# Fitting a minibinder to an archaeal metal-binding protein

The surface we want to cover belongs to a metal-binding protein from Archaea. It combines strands, helices and loops, with methionine, isoleucine and leucine side chains lying among charged residues and exposed backbone. Our binder is a helical protein of 90 residues. Every structure and binding outcome here is computed, and none is measured.

Target sequence: MQIMARSCRYPELLEQCRGRKVYMWTCNTCARICGIGGDANARSLGERLSADGIDIVGYGSTGASCIASNVRKCQTPEIAGCDTILSLTCDIGAKLCGAVSGKEVLNPVCTLGAGYRDDGKVCRLMRTDGSDPALSEEAERRGLPPGPFRGAPEGPAYLYSL

Starting binder: MEFFRRLFEGNPKISRLVDEAIEAFGDGDHKENFRLILEIVREIESREELKRIVKVLKKSDDDPVPAIAINLAHVWKTVHGDDFDLLELQ

Predicted complex (target, then binder):
Amino acid sequence: MQIMARSCRYPELLEQCRGRKVYMWTCNTCARICGIGGDANARSLGERLSADGIDIVGYGSTGASCIASNVRKCQTPEIAGCDTILSLTCDIGAKLCGAVSGKEVLNPVCTLGAGYRDDGKVCRLMRTDGSDPALSEEAERRGLPPGPFRGAPEGPAYLYSL
Amino acid sequence: MEFFRRLFEGNPKISRLVDEAIEAFGDGDHKENFRLILEIVREIESREELKRIVKVLKKSDDDPVPAIAINLAHVWKTVHGDDFDLLELQ
Repeated sequence: MQIMARSCRYPELLEQCRGRKVYMWTCNTCARICGIGGDANARSLGERLSADGIDIVGYGSTGASCIASNVRKCQTPEIAGCDTILSLTCDIGAKLCGAVSGKEVLNPVCTLGAGYRDDGKVCRLMRTDGSDPALSEEAERRGLPPGPFRGAPEGPAYLYSL
Repeated sequence: MEFFRRLFEGNPKISRLVDEAIEAFGDGDHKENFRLILEIVREIESREELKRIVKVLKKSDDDPVPAIAINLAHVWKTVHGDDFDLLELQ
């Protein structure tokens, strides 16, 4: 699976969405497992953006956003009314939803590489030396904010544990 | 599930490992699924063999199988430091 974190905080994402008609798009596998996407996180973020004045025209998701046929099959008619897709997916998923739809894509996600979720439900990055750092450790090392965009006021990353 | 056995008959170990990886994914055993993906990568001898395997797996209507296929490609790229564009697999 792909291991990923959000690439920015909510205020920056809000500014990128301002003045746009946004379609929410997500993946229910890697993005959901990493806690930055999936249906619940996409709904929560879309509702937050809407409360802050963003026009959310619709929602779509798939089990495998990295497969072009799944993207075509799972996108809903509301996508025609958007000027921008907000993609809570890995980088491949973002590239494919742009290619399939012809829409501009915002992908506020840093895709960190291949990995897995361990028996303790911790997402880990694969390393060839077997060190396999936790997603939280690698995100901190790169200065990336923890957790999803939903639910909490933005602040220093260490104050949000979701 | 023996769906891929005929498709990879030139290497029956890859076919068996693919079937086991699908089962581990269905059981929610993501650590075992990942271990099996690593074993498959060790059996693949070239980027071209990887591309053939991934293209076959991506055509499955079983949702876990296309995701496993893309994850196989990511693990290959990490293990070998191979920088080919994953969009080439579409």

At the start, binder helix 2 places F25 on target T29. Helix 3 sets H30 against target R117 and F34 against target G115, Y116 and M126. Helix 5 reaches target M1, Q2, C66, I67 and M126, while the binder's tail meets target C66, A68, I92, K95 and L96.

Each design is made from, and compared with, the best one so far, which we call the parent sequence.

## K31R+T78L

How does K31R+T78L change affinity for the target? It is predicted to lower it, so we keep the parent sequence.

Binder K31, in helix 3, only grazes target R117 and D119, while T78, in helix 5, rests on target M126. Arginine keeps the positive charge and leucine seems a natural partner for methionine, yet the variant cannot be placed on the target with confidence. We have no new contacts to explain the loss and cannot blame either substitution alone.

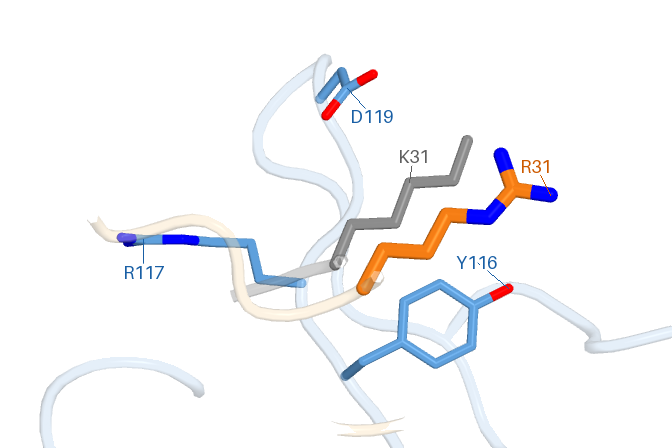
K31R is shown beside target Y116, R117 and D119, with the old side chain gray, the new one orange and target residues blue. The close-ups each come from a single predicted structure, whose polar contacts are dashed; a bond that most other predictions lack is treated as absent in the text.

## A67G

Is it true that the A67G variant binds less tightly than the parent sequence? No, predicted binding is roughly equal, and alanine stays.

Binder A67, in helix 5, brushes target A64, and glycine makes no lasting contact. The methyl group apparently contributes little in this setting.

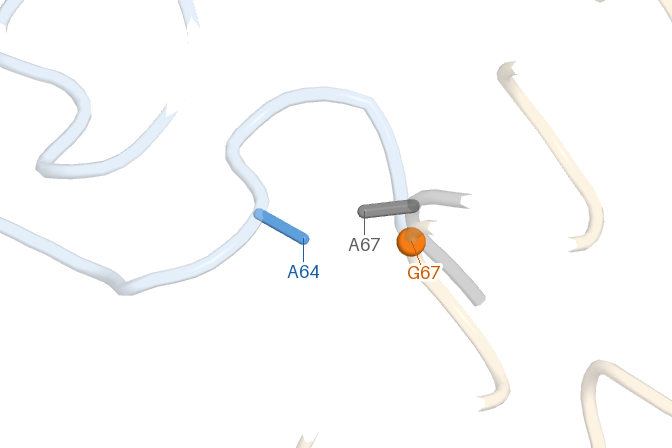
A67G is shown near target A64.

## P66N+I70S

What happens to binding if we go with P66N+I70S? Predicted binding gets weaker, and the pair is dropped.

Both positions lie in binder helix 5, where P66 sits against target I67 and I70 against target C66 and I67. With the polar replacements, no reliable bound arrangement emerges. Stripping nonpolar cover from the target's isoleucine is a plausible cause, though we cannot separate the two substitutions.

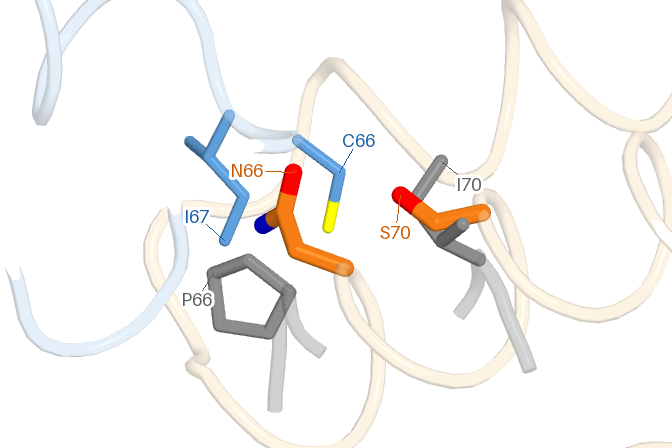
P66N+I70S is shown with target C66 and I67.

## H30Y

Were the binder to carry H30Y, how would it fare against the parent sequence? Far better, by prediction, and this design becomes the new parent sequence.

Binder H30, in helix 3, lies against target R117 and hydrogen-bonds to it. Tyrosine gives up that bond but keeps the packing and also reaches target I33. Elsewhere, binder F25 gains target I33 and binder A67 gains target T29, while binder P66 leaves target I67 and binder N71 loses its hydrogen bond to the backbone of target M1.

The longer aromatic side chain probably suits a site between an isoleucine and an arginine, both of which offer surface for a ring to lie on. Better packing can outweigh a hydrogen bond.

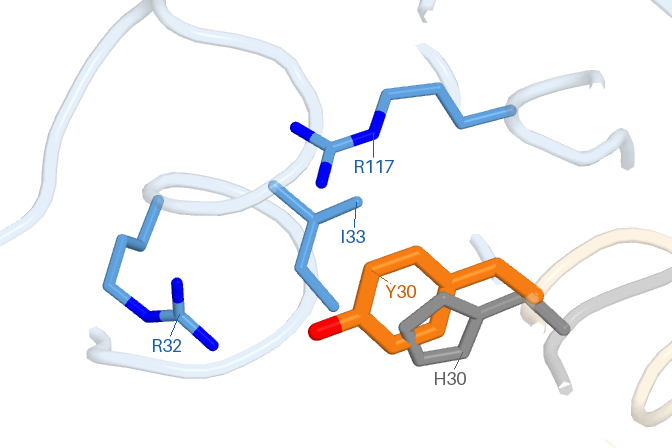
H30Y is shown among target R32, I33 and R117.

## F34L+H74L

Would the F34L+H74L variant be preferred over the parent sequence for engaging the target? Yes, it is predicted to bind better, and both substitutions join H30Y in the parent sequence.

In binder helix 3, L34 covers target G115, Y116 and M126, just as phenylalanine does. In helix 5, L74 trades histidine's hydrogen bond to target Q2 for contact with target A114, while still lying against Q2. Binder Y30 now also meets target M1 and Y116, and binder D63 meets target G63. In exchange, binder K31 loses a backbone hydrogen bond with target R117 and contact with D118, and binder K58 eases off target I67.

The leucines may let the helices settle more snugly on the target's strands, but the credit belongs to the pair.

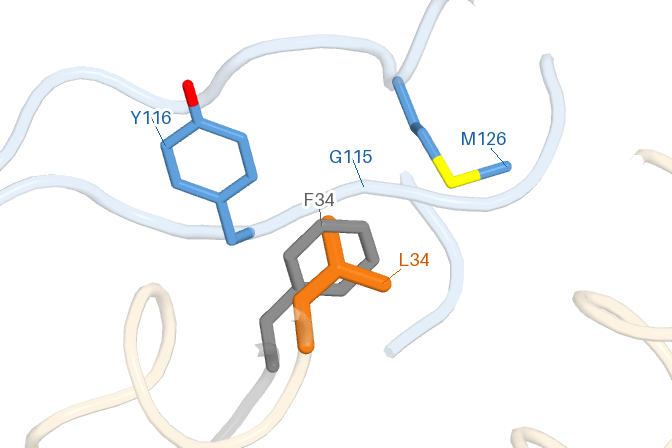
F34L is shown against target G115, Y116 and M126.

## Y30W

In which direction does affinity move with Y30W? Sharply downward in the prediction, so tyrosine stays.

Binder Y30 touches target M1, I33, Y116 and R117. Tryptophan keeps them all and adds target T29. Around it, however, the interface rearranges: binder F25 loses target I33 and binder D63 loses target G63, although binder L74 gains target I92. The larger ring may wedge its neighbours out of place. A side chain that touches more of the target does not necessarily improve the whole fit.

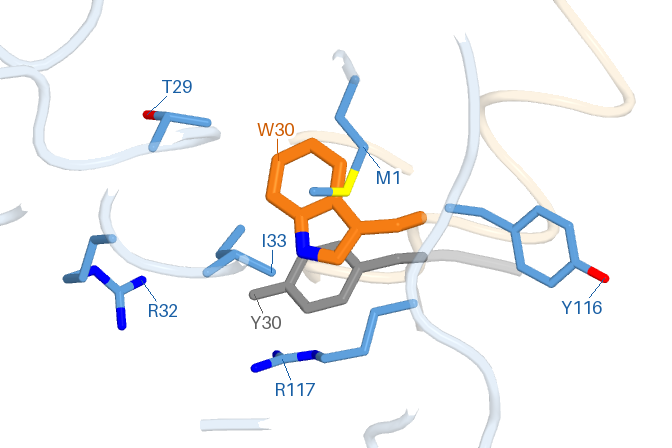
Y30W is shown with target M1, T29, R32, I33, Y116 and R117.

## K58I+N71M

How does K58I+N71M change affinity? It is expected to lower it, and neither substitution is kept.

Binder K58, in helix 4, only skims target I67, and isoleucine finds no steady partner. Binder N71, in helix 5, rests on target M1 and hydrogen-bonds to the backbone of target Q2. Methionine keeps the M1 contact but lacks the amide for that bond. Binder F25 and D63 again part from target I33 and G63, respectively. The missing hydrogen bond may matter, though K58I could contribute too.

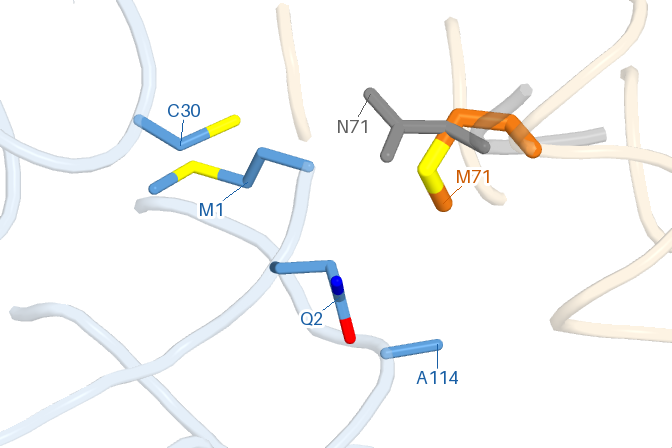
N71M is shown near target M1, Q2, C30 and A114.

## L38V

The L38V variant binds less tightly than the parent sequence: true or false? False, since computed binding is about equal. We retain leucine.

Binder L38, in helix 3, leans on target M126, which the shorter valine scarcely reaches. Binder L34, V75 and T78 also surround that methionine, which may explain why loosening this contact costs so little.

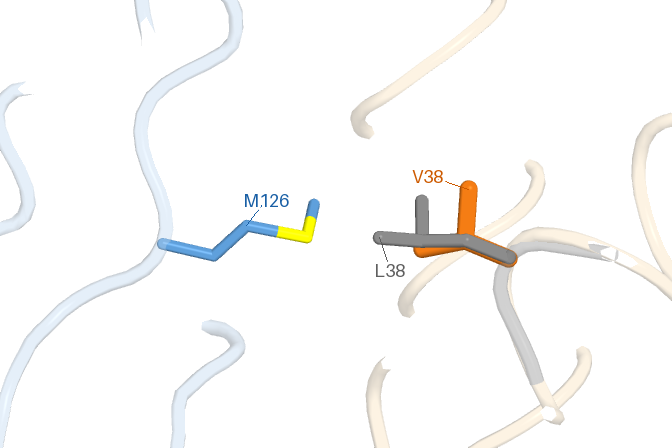
L38V is shown beside target M126.

## F25M+A67H

What happens to binding with F25M+A67H? It gets much weaker in the prediction, and the parent sequence stands.

Binder F25 lies across target T29 and I33, whereas methionine holds no steady contact. At binder position 67, histidine touches target T29 as alanine does. Binder N71 also shifts, losing its packing on target M1 and moving its hydrogen bond from the backbone of target Q2 to that of M1. A flexible chain may be a poor substitute for a broad, rigid ring, but this design alone cannot divide the blame.

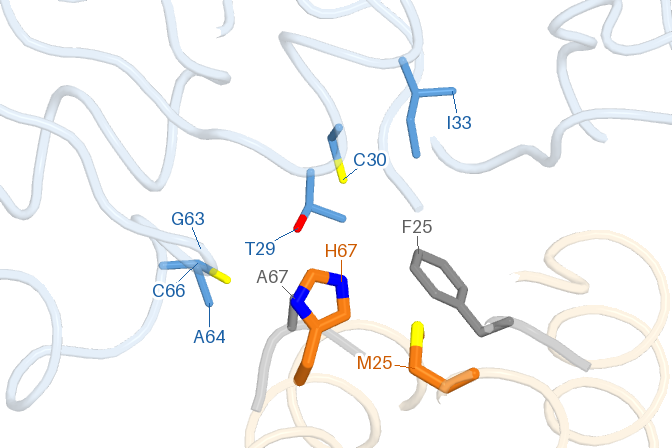
F25M+A67H is shown with target T29, C30, I33, G63, A64 and C66.

## A67H+N71M

Were the binder to carry A67H+N71M, how would it compare with the parent sequence? It is modelled as worse, so the pair is set aside.

Binder A67 sits on target T29, but histidine here only brushes target M1, C30, C66 and I67. One helical turn along, binder M71 lies against target M1 and Q2 without asparagine's hydrogen bond. Binder F25 loses target I33, and binder D63 loses target G63. Enlarging two side chains on the same face may keep helix 5 from seating properly.

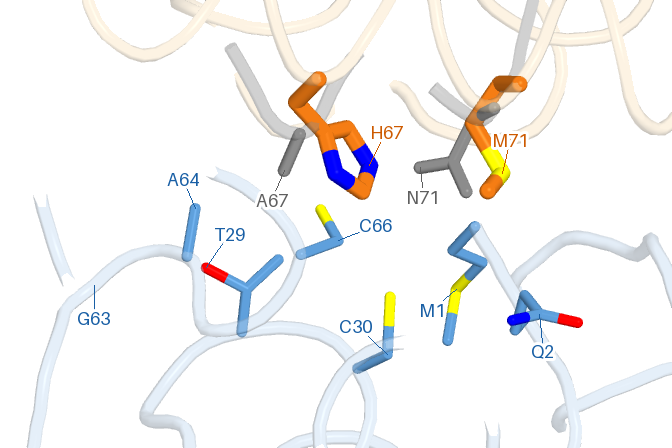
A67H+N71M is shown with target M1, Q2, T29, C30, G63, A64 and C66.

## Q90N

Would the Q90N variant be preferred over the parent sequence? No, neither is predicted to bind better, and glutamine remains.

Q90, the binder's last residue, hydrogen-bonds to the backbone of target C66 and A68 and touches target L96. Asparagine preserves all of this and adds packing against target I67 and A68. Either amide seems able to serve, perhaps because a chain end can adjust to the shorter reach.

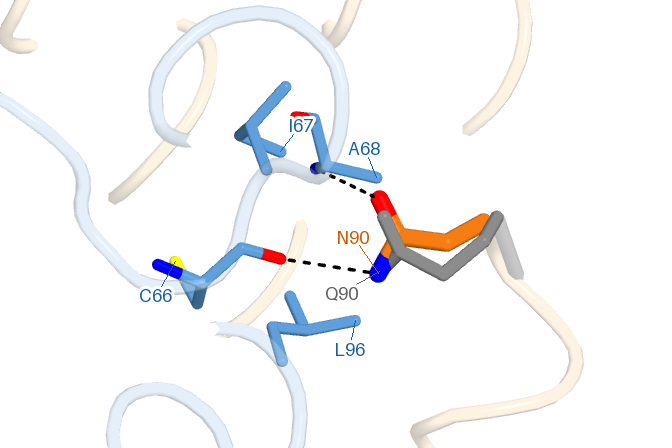
Q90N is shown among target C66, I67, A68 and L96.

## K55R

Which way does affinity move with K55R? Predicted affinity stays about where it is, and so the parent sequence is unchanged.

Neither lysine nor arginine at this position in binder helix 4 makes a lasting contact with the target. A substitution that preserves charge and engages nothing has little obvious means of altering binding.

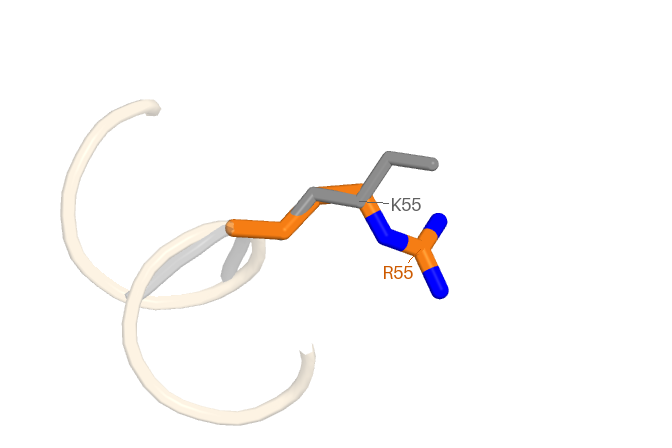
K55R is shown with no target residue close enough to be drawn.

## L86N

How does L86N change affinity for the target? It is predicted to lower it greatly, so leucine is kept.

L86, in the binder's tail, rests against target I92, and asparagine makes no steady contact. The effect spreads: binder L87 loses target L96, and binder L74 moves from target A114 to I92. Leucine probably anchors the tail on this nonpolar patch, where an amide would have to shed water for little return. Even a loop residue can carry real weight.

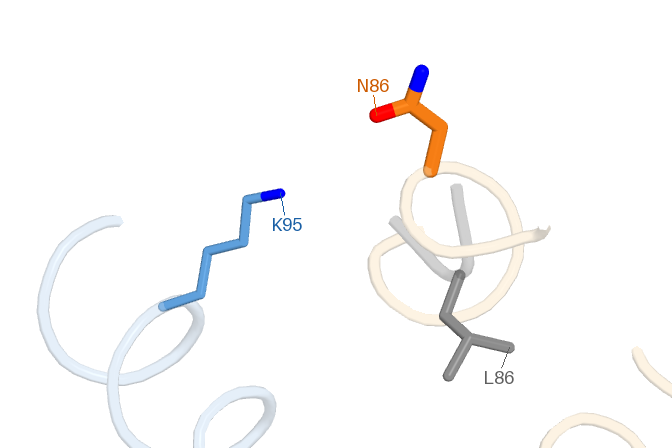
L86N is shown near target K95, with the old binder laid onto the new pose.

## A67H

Is it true that A67H on its own binds less tightly than the parent sequence? Yes, predicted binding is weaker, and we keep alanine.

Histidine retains the contact with target T29 and adds target C30, yet binder F25 again loses target I33 and binder D63 loses target G63. All designs containing H67 fare worse, while glycine is tolerated in the starting binder, which suggests that this position has room only for something small. The loss is larger with F25M+A67H, implying that replacing F25 does further harm.

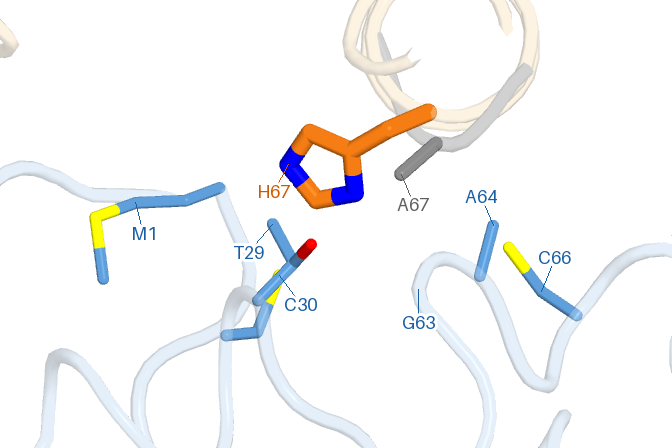
A67H is shown with target M1, T29, C30, G63, A64 and C66.

## D29R

What happens to binding if we choose D29R? Very little, by computation, and the substitution is not carried forward.

Binder D29 sits in a loop near target D119, bringing two negative charges together. Arginine removes that pairing but forms no steady contact of its own. Meanwhile, binder Y30 loses target M1 and Y116, and binder N71 loses its bond to target Q2. The repulsion may be weak, or these losses may offset its relief; the contacts do not tell us which.

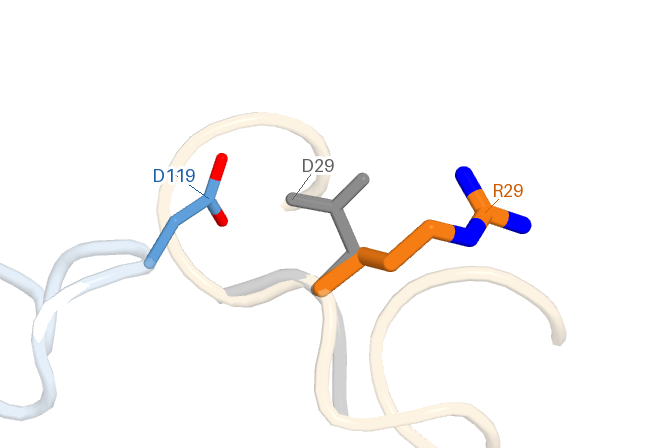
D29R is shown near target D119.

## What this target wants from a binder

The best design overall is H30Y+F34L+H74L. It is predicted to bind far better than the starting binder, and its interface is modelled with confidence.

Final binder: MEFFRRLFEGNPKISRLVDEAIEAFGDGDYKENLRLILEIVREIESREELKRIVKVLKKSDDDPVPAIAINLALVWKTVHGDDFDLLELQ

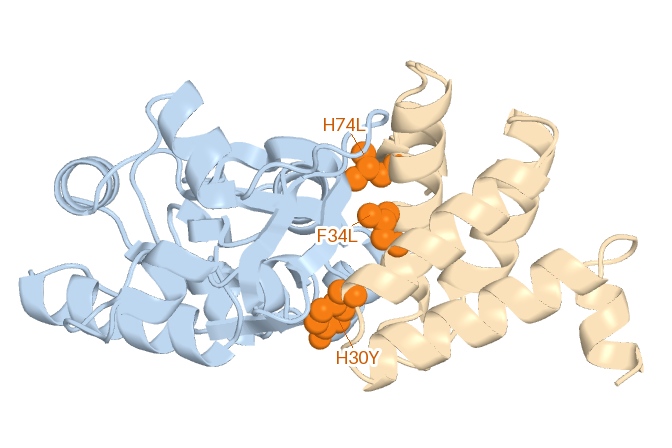
The whole final complex is shown with the target pale blue, the binder pale orange and the side chains of H30Y+F34L+H74L as orange spheres.

The predictions favor well-fitted aromatic and nonpolar side chains. At binder position 30, between target I33 and R117, tyrosine does far better than histidine or tryptophan. Leucine at binder position 86, on target I92, does far better than asparagine, and phenylalanine appears to suit position 25, over target T29 and I33. Leucines at binder positions 34 and 74 are favored as a pair against the target's strands.

Along binder helix 5, the predictions favor a small residue at 67. They also support keeping P66 and I70 over target I67, and N71 within reach of the target's backbone, though that evidence comes only from paired substitutions. Binder positions 29, 38, 55 and 90 accept the replacements tried without clear gain.

For predicted affinity, the things to avoid are excess bulk at binder positions 30 and 67, polar replacements for the side chains covering target I67 and I92, and the unexplained K31R+T78L combination.